Designing a minibinder against a type III secretion protein

The target is a type III secretion protein from Pseudomonadota.

Target sequence: MDGPIAEWLTQIERARRQLDDATSVMHHLRRELDQALSRALASAEPDDLSRPQLQRLCDTAAGPLRQREQRLADALDDTALRLRRYLGGNG

Starting binder: MKEIIKALKRMLKVFEKQSKKGKPIFNLFVLMVRNDYGGKISDEETEKKGEEALQKDIKLAKKLIKELQ

Folding the sequences together gives this model.
Amino acid sequence: MDGPIAEWLTQIERARRQLDDATSVMHHLRRELDQALSRALASAEPDDLSRPQLQRLCDTAAGPLRQREQRLADALDDTALRLRRYLGGNG
Amino acid sequence: MKEIIKALKRMLKVFEKQSKKGKPIFNLFVLMVRNDYGGKISDEETEKKGEEALQKDIKLAKKLIKELQ
């Protein structure tokens, strides 16, 4: 295998592994936040000052963070698909 | 509520550690921007926009923590 091509393939695989690791971290953080939100909303405890306000804050703020994670995962999937096509895989 | 704040603080800590060029999550944000623009903008602009998106998420997490405390 030619040196320039081998270096290029190595860089692509390193980038892919880094992005897989980052995606895994993002999924973990989102899942942890979702679980915390679910437990807080399901508690029915009146000790939270405003359960309706908590619900609204969770919906409006957590939604964009969840969408960010999905867009990042989609970007990784698209990059992996392009890489697979370049490496001779049937896409 | 305490669990929500804890989860947001963990996210914030990770994002702040990863907000430097070369870090995996920073690189993921840059990849997202490159895909959004179809590769039509410069590497410098792509990186700048990726950092902006990451900082926007950091600011959102900080704002949520403040409102929930």

Every structure here, and every gain, loss or tie in binding, is computed rather than measured.

1. Q: Binder Phe29, in helix 2, rests against target Arg68, while Leu60, in helix 3, grazes target Ala61. What does Phe29→Leu/Leu60→Ile do? A: Predicted binding is weaker, and the starting design remains the current lead. The model cannot place the variant reliably, so its contacts are unknown. An aromatic ring may cover the long arginine side chain better than leucine does.

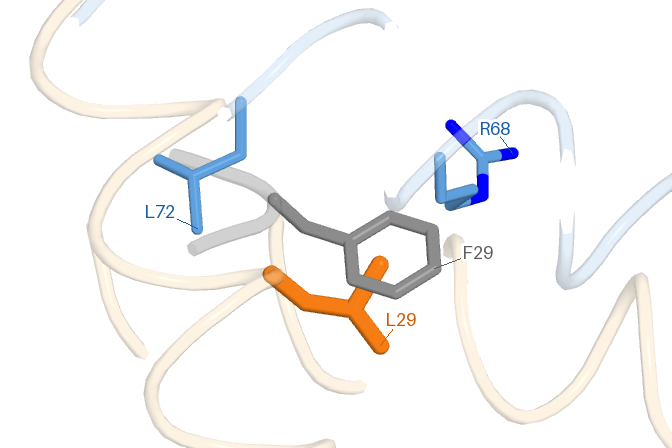
Binder Phe29→Leu beside target Arg68 and Leu72, with the old side chain gray, the new one orange and target residues blue. Dashes in these pictures mark polar contacts in a single prediction; the text counts only contacts that most of the models share.

2. Q: In helix 1, binder Arg10 forms a salt bridge with target Glu32, and in helix 3, Leu64 lies against target Ala61. How does Arg10→Leu/Leu64→Ala fare? A: This design is less likely to bind, by the model. No dependable complex emerges. Losing a polar partner for the glutamate or shrinking a hydrophobic contact could be responsible.

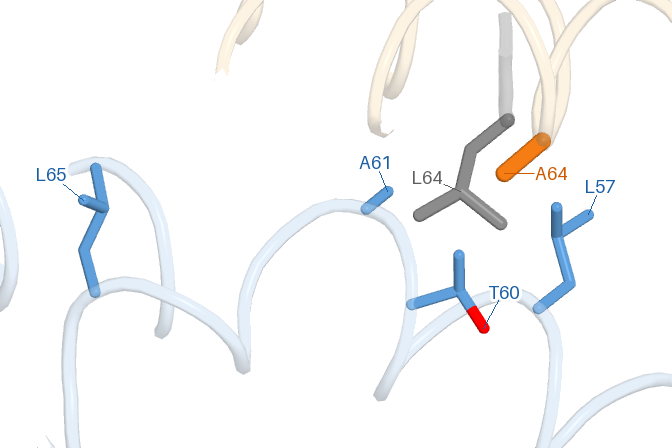
Binder Leu64→Ala with target Leu57, Thr60, Ala61 and Leu65.

3. Q: What about Ile4→Asp/Phe29→Val? Binder Ile4, in helix 1, sits against target Ala36 and Leu37, and Phe29 meets target Arg68. A: Predicted binding weakens. The binder's position is uncertain, but a charge is probably costly on that nonpolar patch, and valine offers much less surface than phenylalanine.

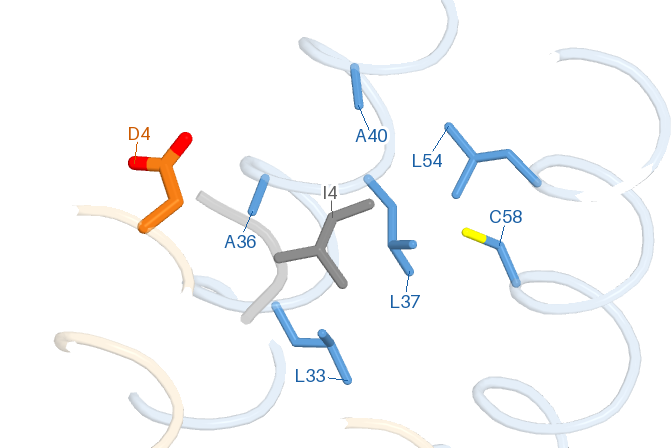
Binder Ile4→Asp, laid onto the earlier design's pose, near target Ala36, Leu37 and Ala40.

4. Q: Binder Asp36, in helix 2, pairs with the positive charge of target Arg71, and Leu60 only brushes target Ala61. What follows from Asp36→Ser/Leu60→Pro? A: The model makes binding less likely and settles on no clear arrangement. Serine cannot keep the salt bridge, and proline may distort helix 3.

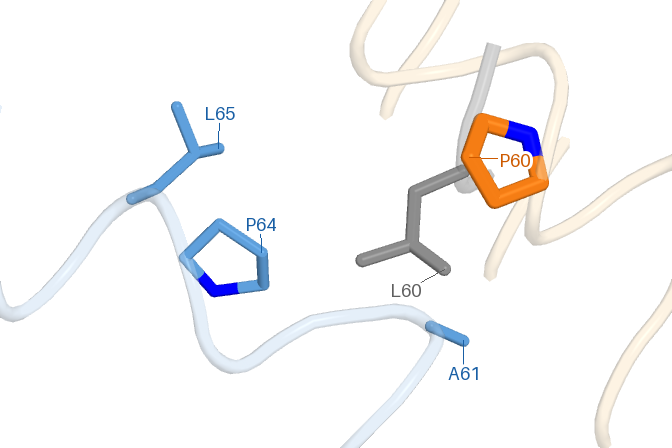
Binder Leu60→Pro next to target Ala61, Pro64 and Leu65.

5. Q: Binder Ile4 contacts target Ala36 and Leu37. Asp57, in binder helix 3, touches target Leu65 and forms a salt bridge with target Arg68. What happens with Ile4→Met/Asp57→Thr? A: Predicted binding is weaker. There is no trustworthy structure to explain why, though flexible methionine may fit less neatly, and threonine tends to be a poor helix former.

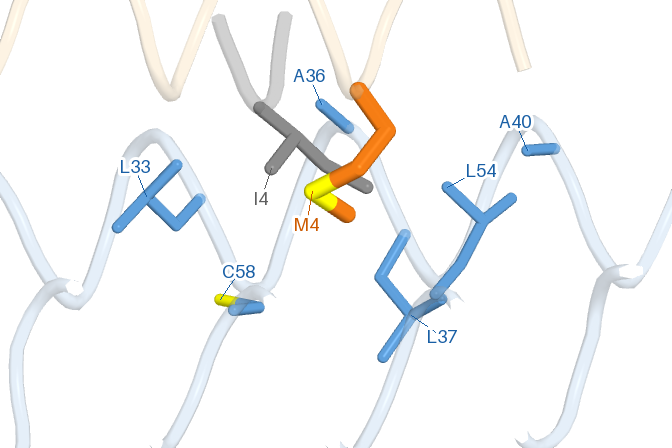
Binder Ile4→Met among target Ala36, Leu37, Ala40 and Leu54.

6. Q: Binder Ala7, in helix 1, nestles against target Leu33, while Pro24, in helix 2, skims target Gln18, Leu19 and Ala22. How does Ala7→Arg/Pro24→Ile compare? A: By the model, it is less likely to bind. Its placement is unresolved. Arginine may be too large and polar beside the leucine, or proline may help shape the start of helix 2.

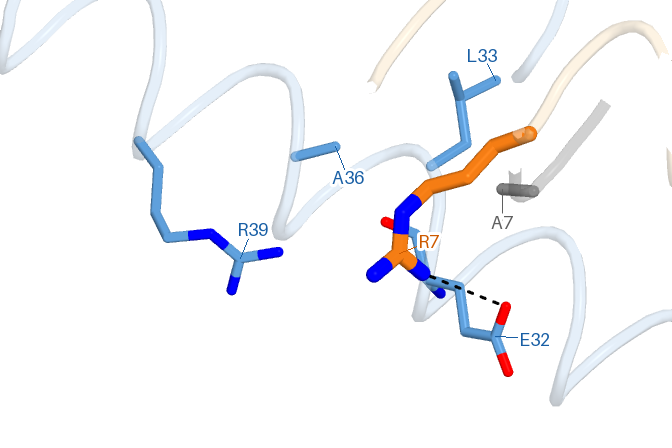
Binder Ala7→Arg with target Glu32, Leu33, Ala36 and Arg39.

7. Q: Glu3→Arg/Leu8→Lys alters binder helix 1, where Glu3 just reaches target Ala36 and Arg39, and Leu8 leans on target Leu33. What is the effect? A: Predicted binding is much weaker, with no reliable docking. Arg3 could repel target Arg39, while Lys8 would bring charge into a hydrophobic contact.

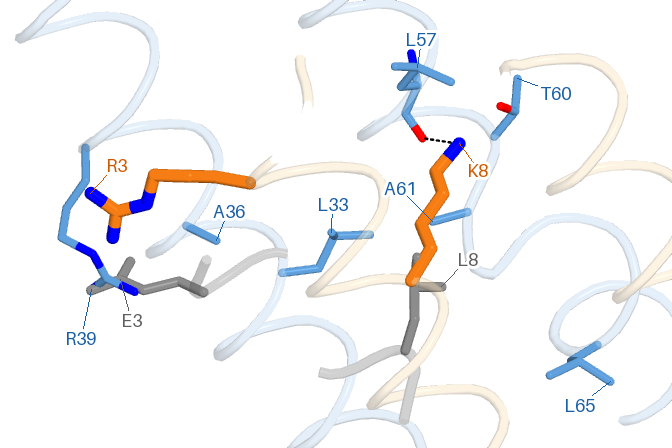
Binder Glu3→Arg/Leu8→Lys near target Leu33, Ala36, Arg39 and Leu57.

8. Q: Binder Glu3 lies at the fringe of target Ala36 and Arg39, and Asp57 meets target Leu65 and pairs with target Arg68. What comes of Glu3→Asp/Asp57→His? A: Predicted binding is much stronger, and this design becomes the current lead. Asp3 rests on target Ala36 and forms a salt bridge with target Arg39. His57 keeps the contact with target Leu65 and hydrogen-bonds to the backbone of target Ala61. These polar links may anchor helices 1 and 3, though their contributions cannot be separated. Elsewhere, binder Ile4 gains target Leu54, Pro24 gains target Asp21, Met11 shifts from target Leu65 to Ala61, and Leu28 loses target Leu19 and Leu72.

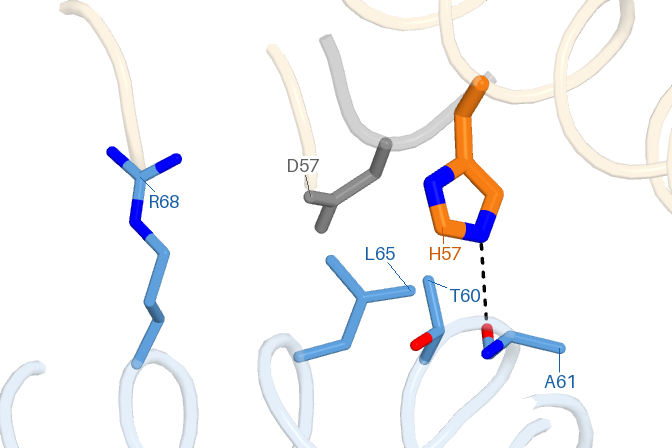
Binder Asp57→His with target Thr60, Ala61, Leu65 and Arg68.

9. Q: In helix 2 of the current lead, Leu28 contacts target Ala22 and Glu69, and Asp36 now forms its salt bridge with target Arg68. What does Leu28→Ala/Asp36→Ala do? A: The design is far less likely to bind, by the model, which finds no convincing fit. The alanines remove both packing surface and a charge pair, and either loss could matter.

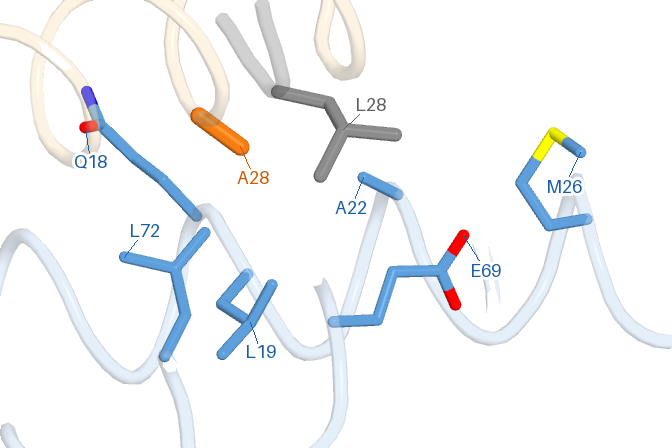
Binder Leu28→Ala, laid onto the earlier design's pose, near target Ala22, Met26 and Glu69.

10. Q: Along binder helix 1, Leu8 touches target Leu33, and Phe15 spans target Met26, Leu29 and Leu65. How does Leu8→Phe/Phe15→Leu turn out? A: Predicted binding is far weaker. Phe8 reaches target Leu33, Leu57, Cys58 and Ala61, but Leu15 makes no lasting contact. Binder Ile25 also gains target Ala22, and Ile4 loses target Leu54. Extra packing at position 8 apparently cannot make up for the missing ring at 15, and may itself disturb the fit.

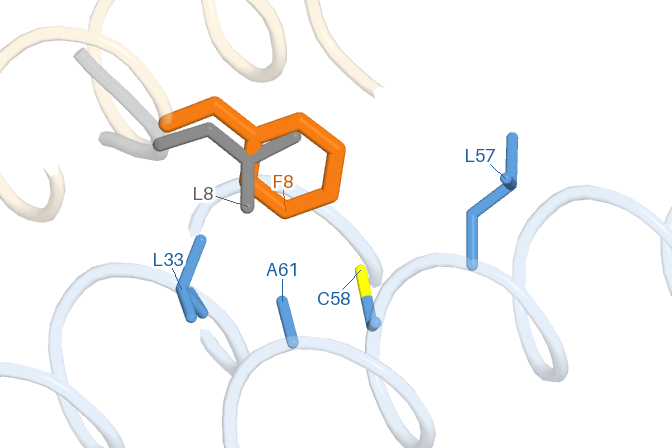
Binder Leu8→Phe among target Leu33, Leu57, Cys58 and Ala61.

11. Q: Binder Arg10 pairs with target Glu32, and Phe29 now lies on target Leu65. Where does Arg10→Leu/Phe29→Asp leave the design? A: It is much less likely to bind, by the model. The new contacts cannot be read reliably, but the chemistry looks mismatched at both sites, with a nonpolar residue facing a glutamate and a charge facing a leucine.

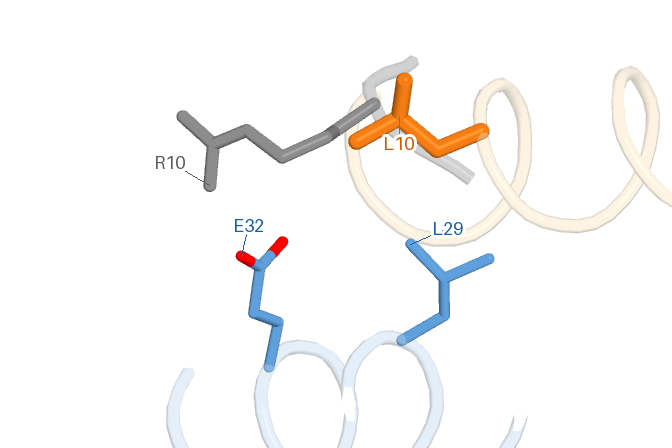
Binder Arg10→Leu beside target Leu29 and Glu32.

12. Q: What about Asp3→Tyr/Leu28→Trp? Binder Asp3 touches target Ala36 and pairs with target Arg39, while Leu28 meets target Ala22 and Glu69. A: Much weaker binding is predicted, and the binder's orientation is uncertain. Tyrosine gives up the salt bridge, and tryptophan may be too bulky for the space leucine fills.

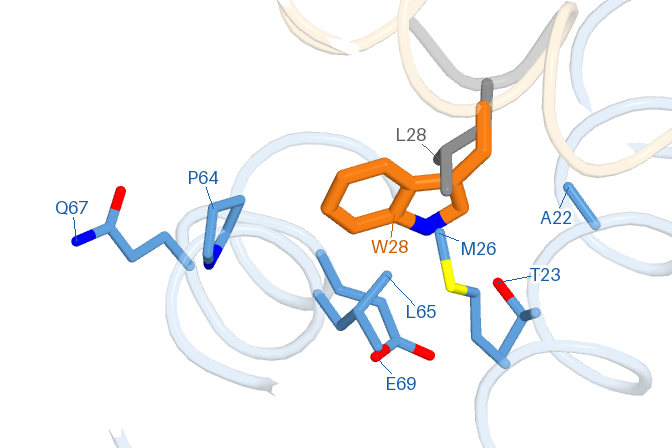
Binder Leu28→Trp with target Ala22, Met26, Leu65 and Glu69.

13. Q: Binder Arg10 bridges to target Glu32, and Val14, one helical turn along, contacts target Leu29. What does Arg10→Ile/Val14→Leu bring? A: Binding becomes far less likely in the model, with no well-defined complex. Isoleucine cannot hydrogen-bond to the glutamate through its side chain, and the longer Leu14 might crowd target Leu29.

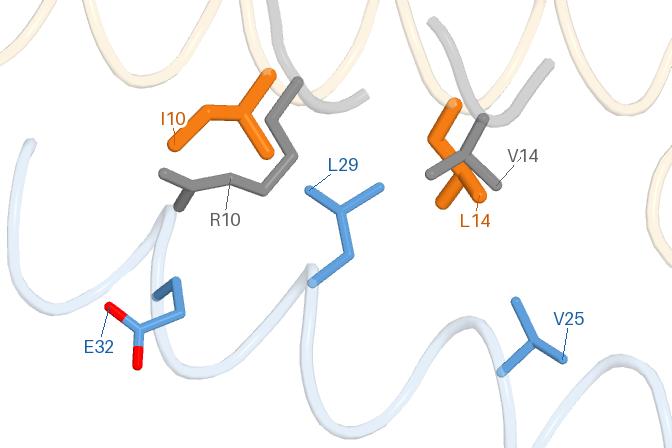
Binder Arg10→Ile/Val14→Leu near target Val25, Leu29 and Glu32.

14. Q: In binder helix 2, Pro24 sits against target Asp21, Ala22 and Val25, and Met32 lies along target Leu65 and Arg68. How does Pro24→His/Met32→Ser fare? A: Predicted binding weakens sharply. The model offers no firm placement, but serine is probably too short to replace methionine's packing, and histidine may fit poorly where compact proline sits.

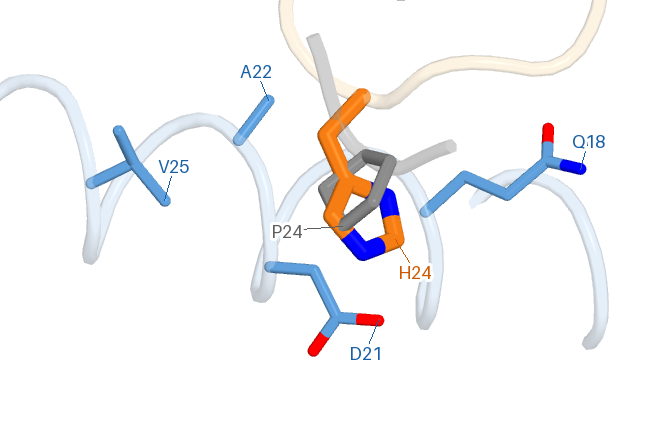
Binder Pro24→His with target Gln18, Asp21, Ala22 and Val25.

15. Q: Binder His57 hydrogen-bonds to the backbone of target Ala61 and touches target Leu65. The binder's own Ala61, also in helix 3, has no consistent target contact. What happens with His57→Gln/Ala61→Leu? A: Predicted binding is stronger, making this the current lead. Gln57 keeps the backbone hydrogen bond without the leucine contact, and binder Leu61 now presses against target Ala61. Added hydrophobic packing beside a preserved polar link is a plausible reason, although neither replacement is tested alone.

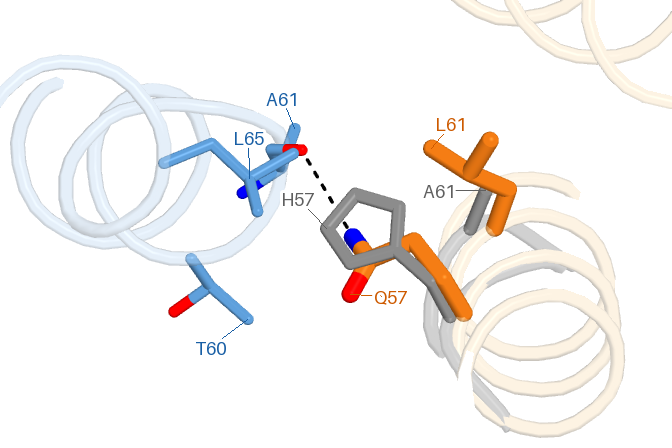
Binder His57→Gln/Ala61→Leu beside target Thr60, Ala61 and Leu65.

16. Q: Binder Arg10 forms its salt bridge with target Glu32, and Asn35, in helix 2, touches target Leu72. What is the effect of Arg10→Asn/Asn35→Asp? A: Predicted binding is about the same, so the current lead stays. Asn10 hydrogen-bonds to target Glu32, while Asp35 keeps target Leu72 and adds a salt bridge with target Arg68. The backbone of binder Met32 gains a hydrogen bond to that arginine, and Leu31 loses target Leu72. These gains and losses may be small or may cancel.

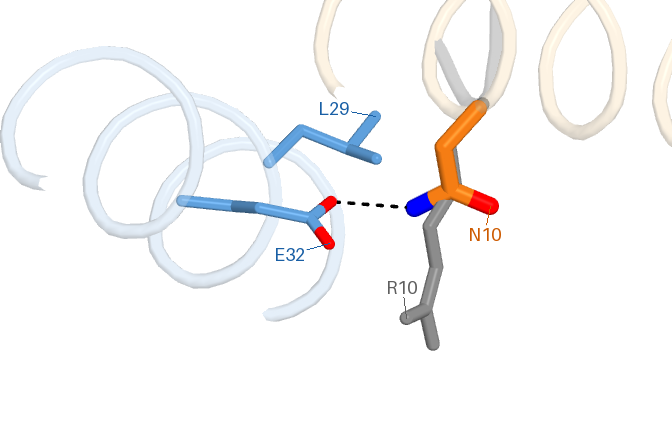
Binder Arg10→Asn with target Leu29 and Glu32.

17. Q: Binder Arg10 pairs with target Glu32, whereas Gln55, in helix 3, makes no stable contact with the target. How does Arg10→Asn/Gln55→Lys compare? A: It is about as likely to bind, by the model, and is not carried forward. Asn10 again hydrogen-bonds to target Glu32, and Lys55 finds no regular partner. This suggests that a neutral hydrogen bond can stand in for the salt bridge.

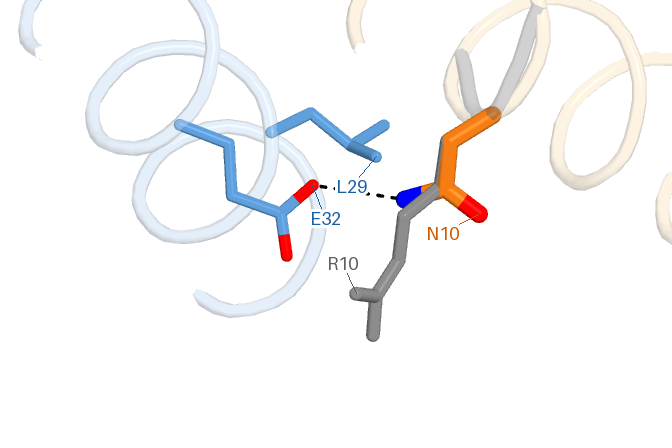
Binder Arg10→Asn next to target Leu29 and Glu32.

The best design overall is design 15, which carries Glu3→Asp/Asp57→Gln/Ala61→Leu relative to the start. Its predicted binding is much stronger than the starting binder's, and its interface is modelled with confidence.

Final binder: MKDIIKALKRMLKVFEKQSKKGKPIFNLFVLMVRNDYGGKISDEETEKKGEEALQKQIKLLKKLIKELQ

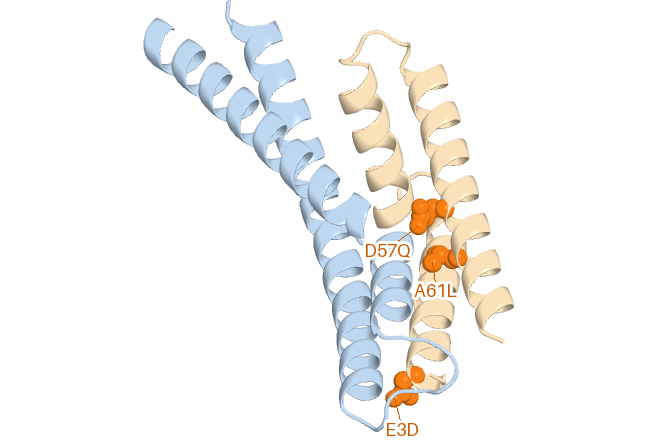
The whole final complex, with the target pale blue, the binder pale orange and the side chains that differ from the start as orange spheres.

What does this target want from a binder? The predictions favor a broad hydrophobic face. Binder Ile4, Ala7, Leu8, Met11, Val14 and Phe15 cover the target stretch from Met26 to Ala40, including Leu29, Leu33 and Leu37. In binder helix 2, Pro24, Leu28, Phe29 and Met32 meet the surfaces around target Ala22 and Leu65, while binder Leu61 and Leu64 cover target Ala61.

Around that face, they favor a few well-placed polar groups: aspartate at binder position 3 for target Arg39, arginine or asparagine at 10 for target Glu32, aspartate at 36 for target Arg68, and glutamine or histidine at 57 for the backbone of target Ala61.

Because the replacements come in pairs, blame for any single one is tentative. Still, the predictions favor keeping the rings at binder positions 15 and 29 and the leucine at 28. They argue against charges at 4, 7, 8 or 29, a nonpolar residue at 10, small side chains at 32 or 64, and proline within helix 3.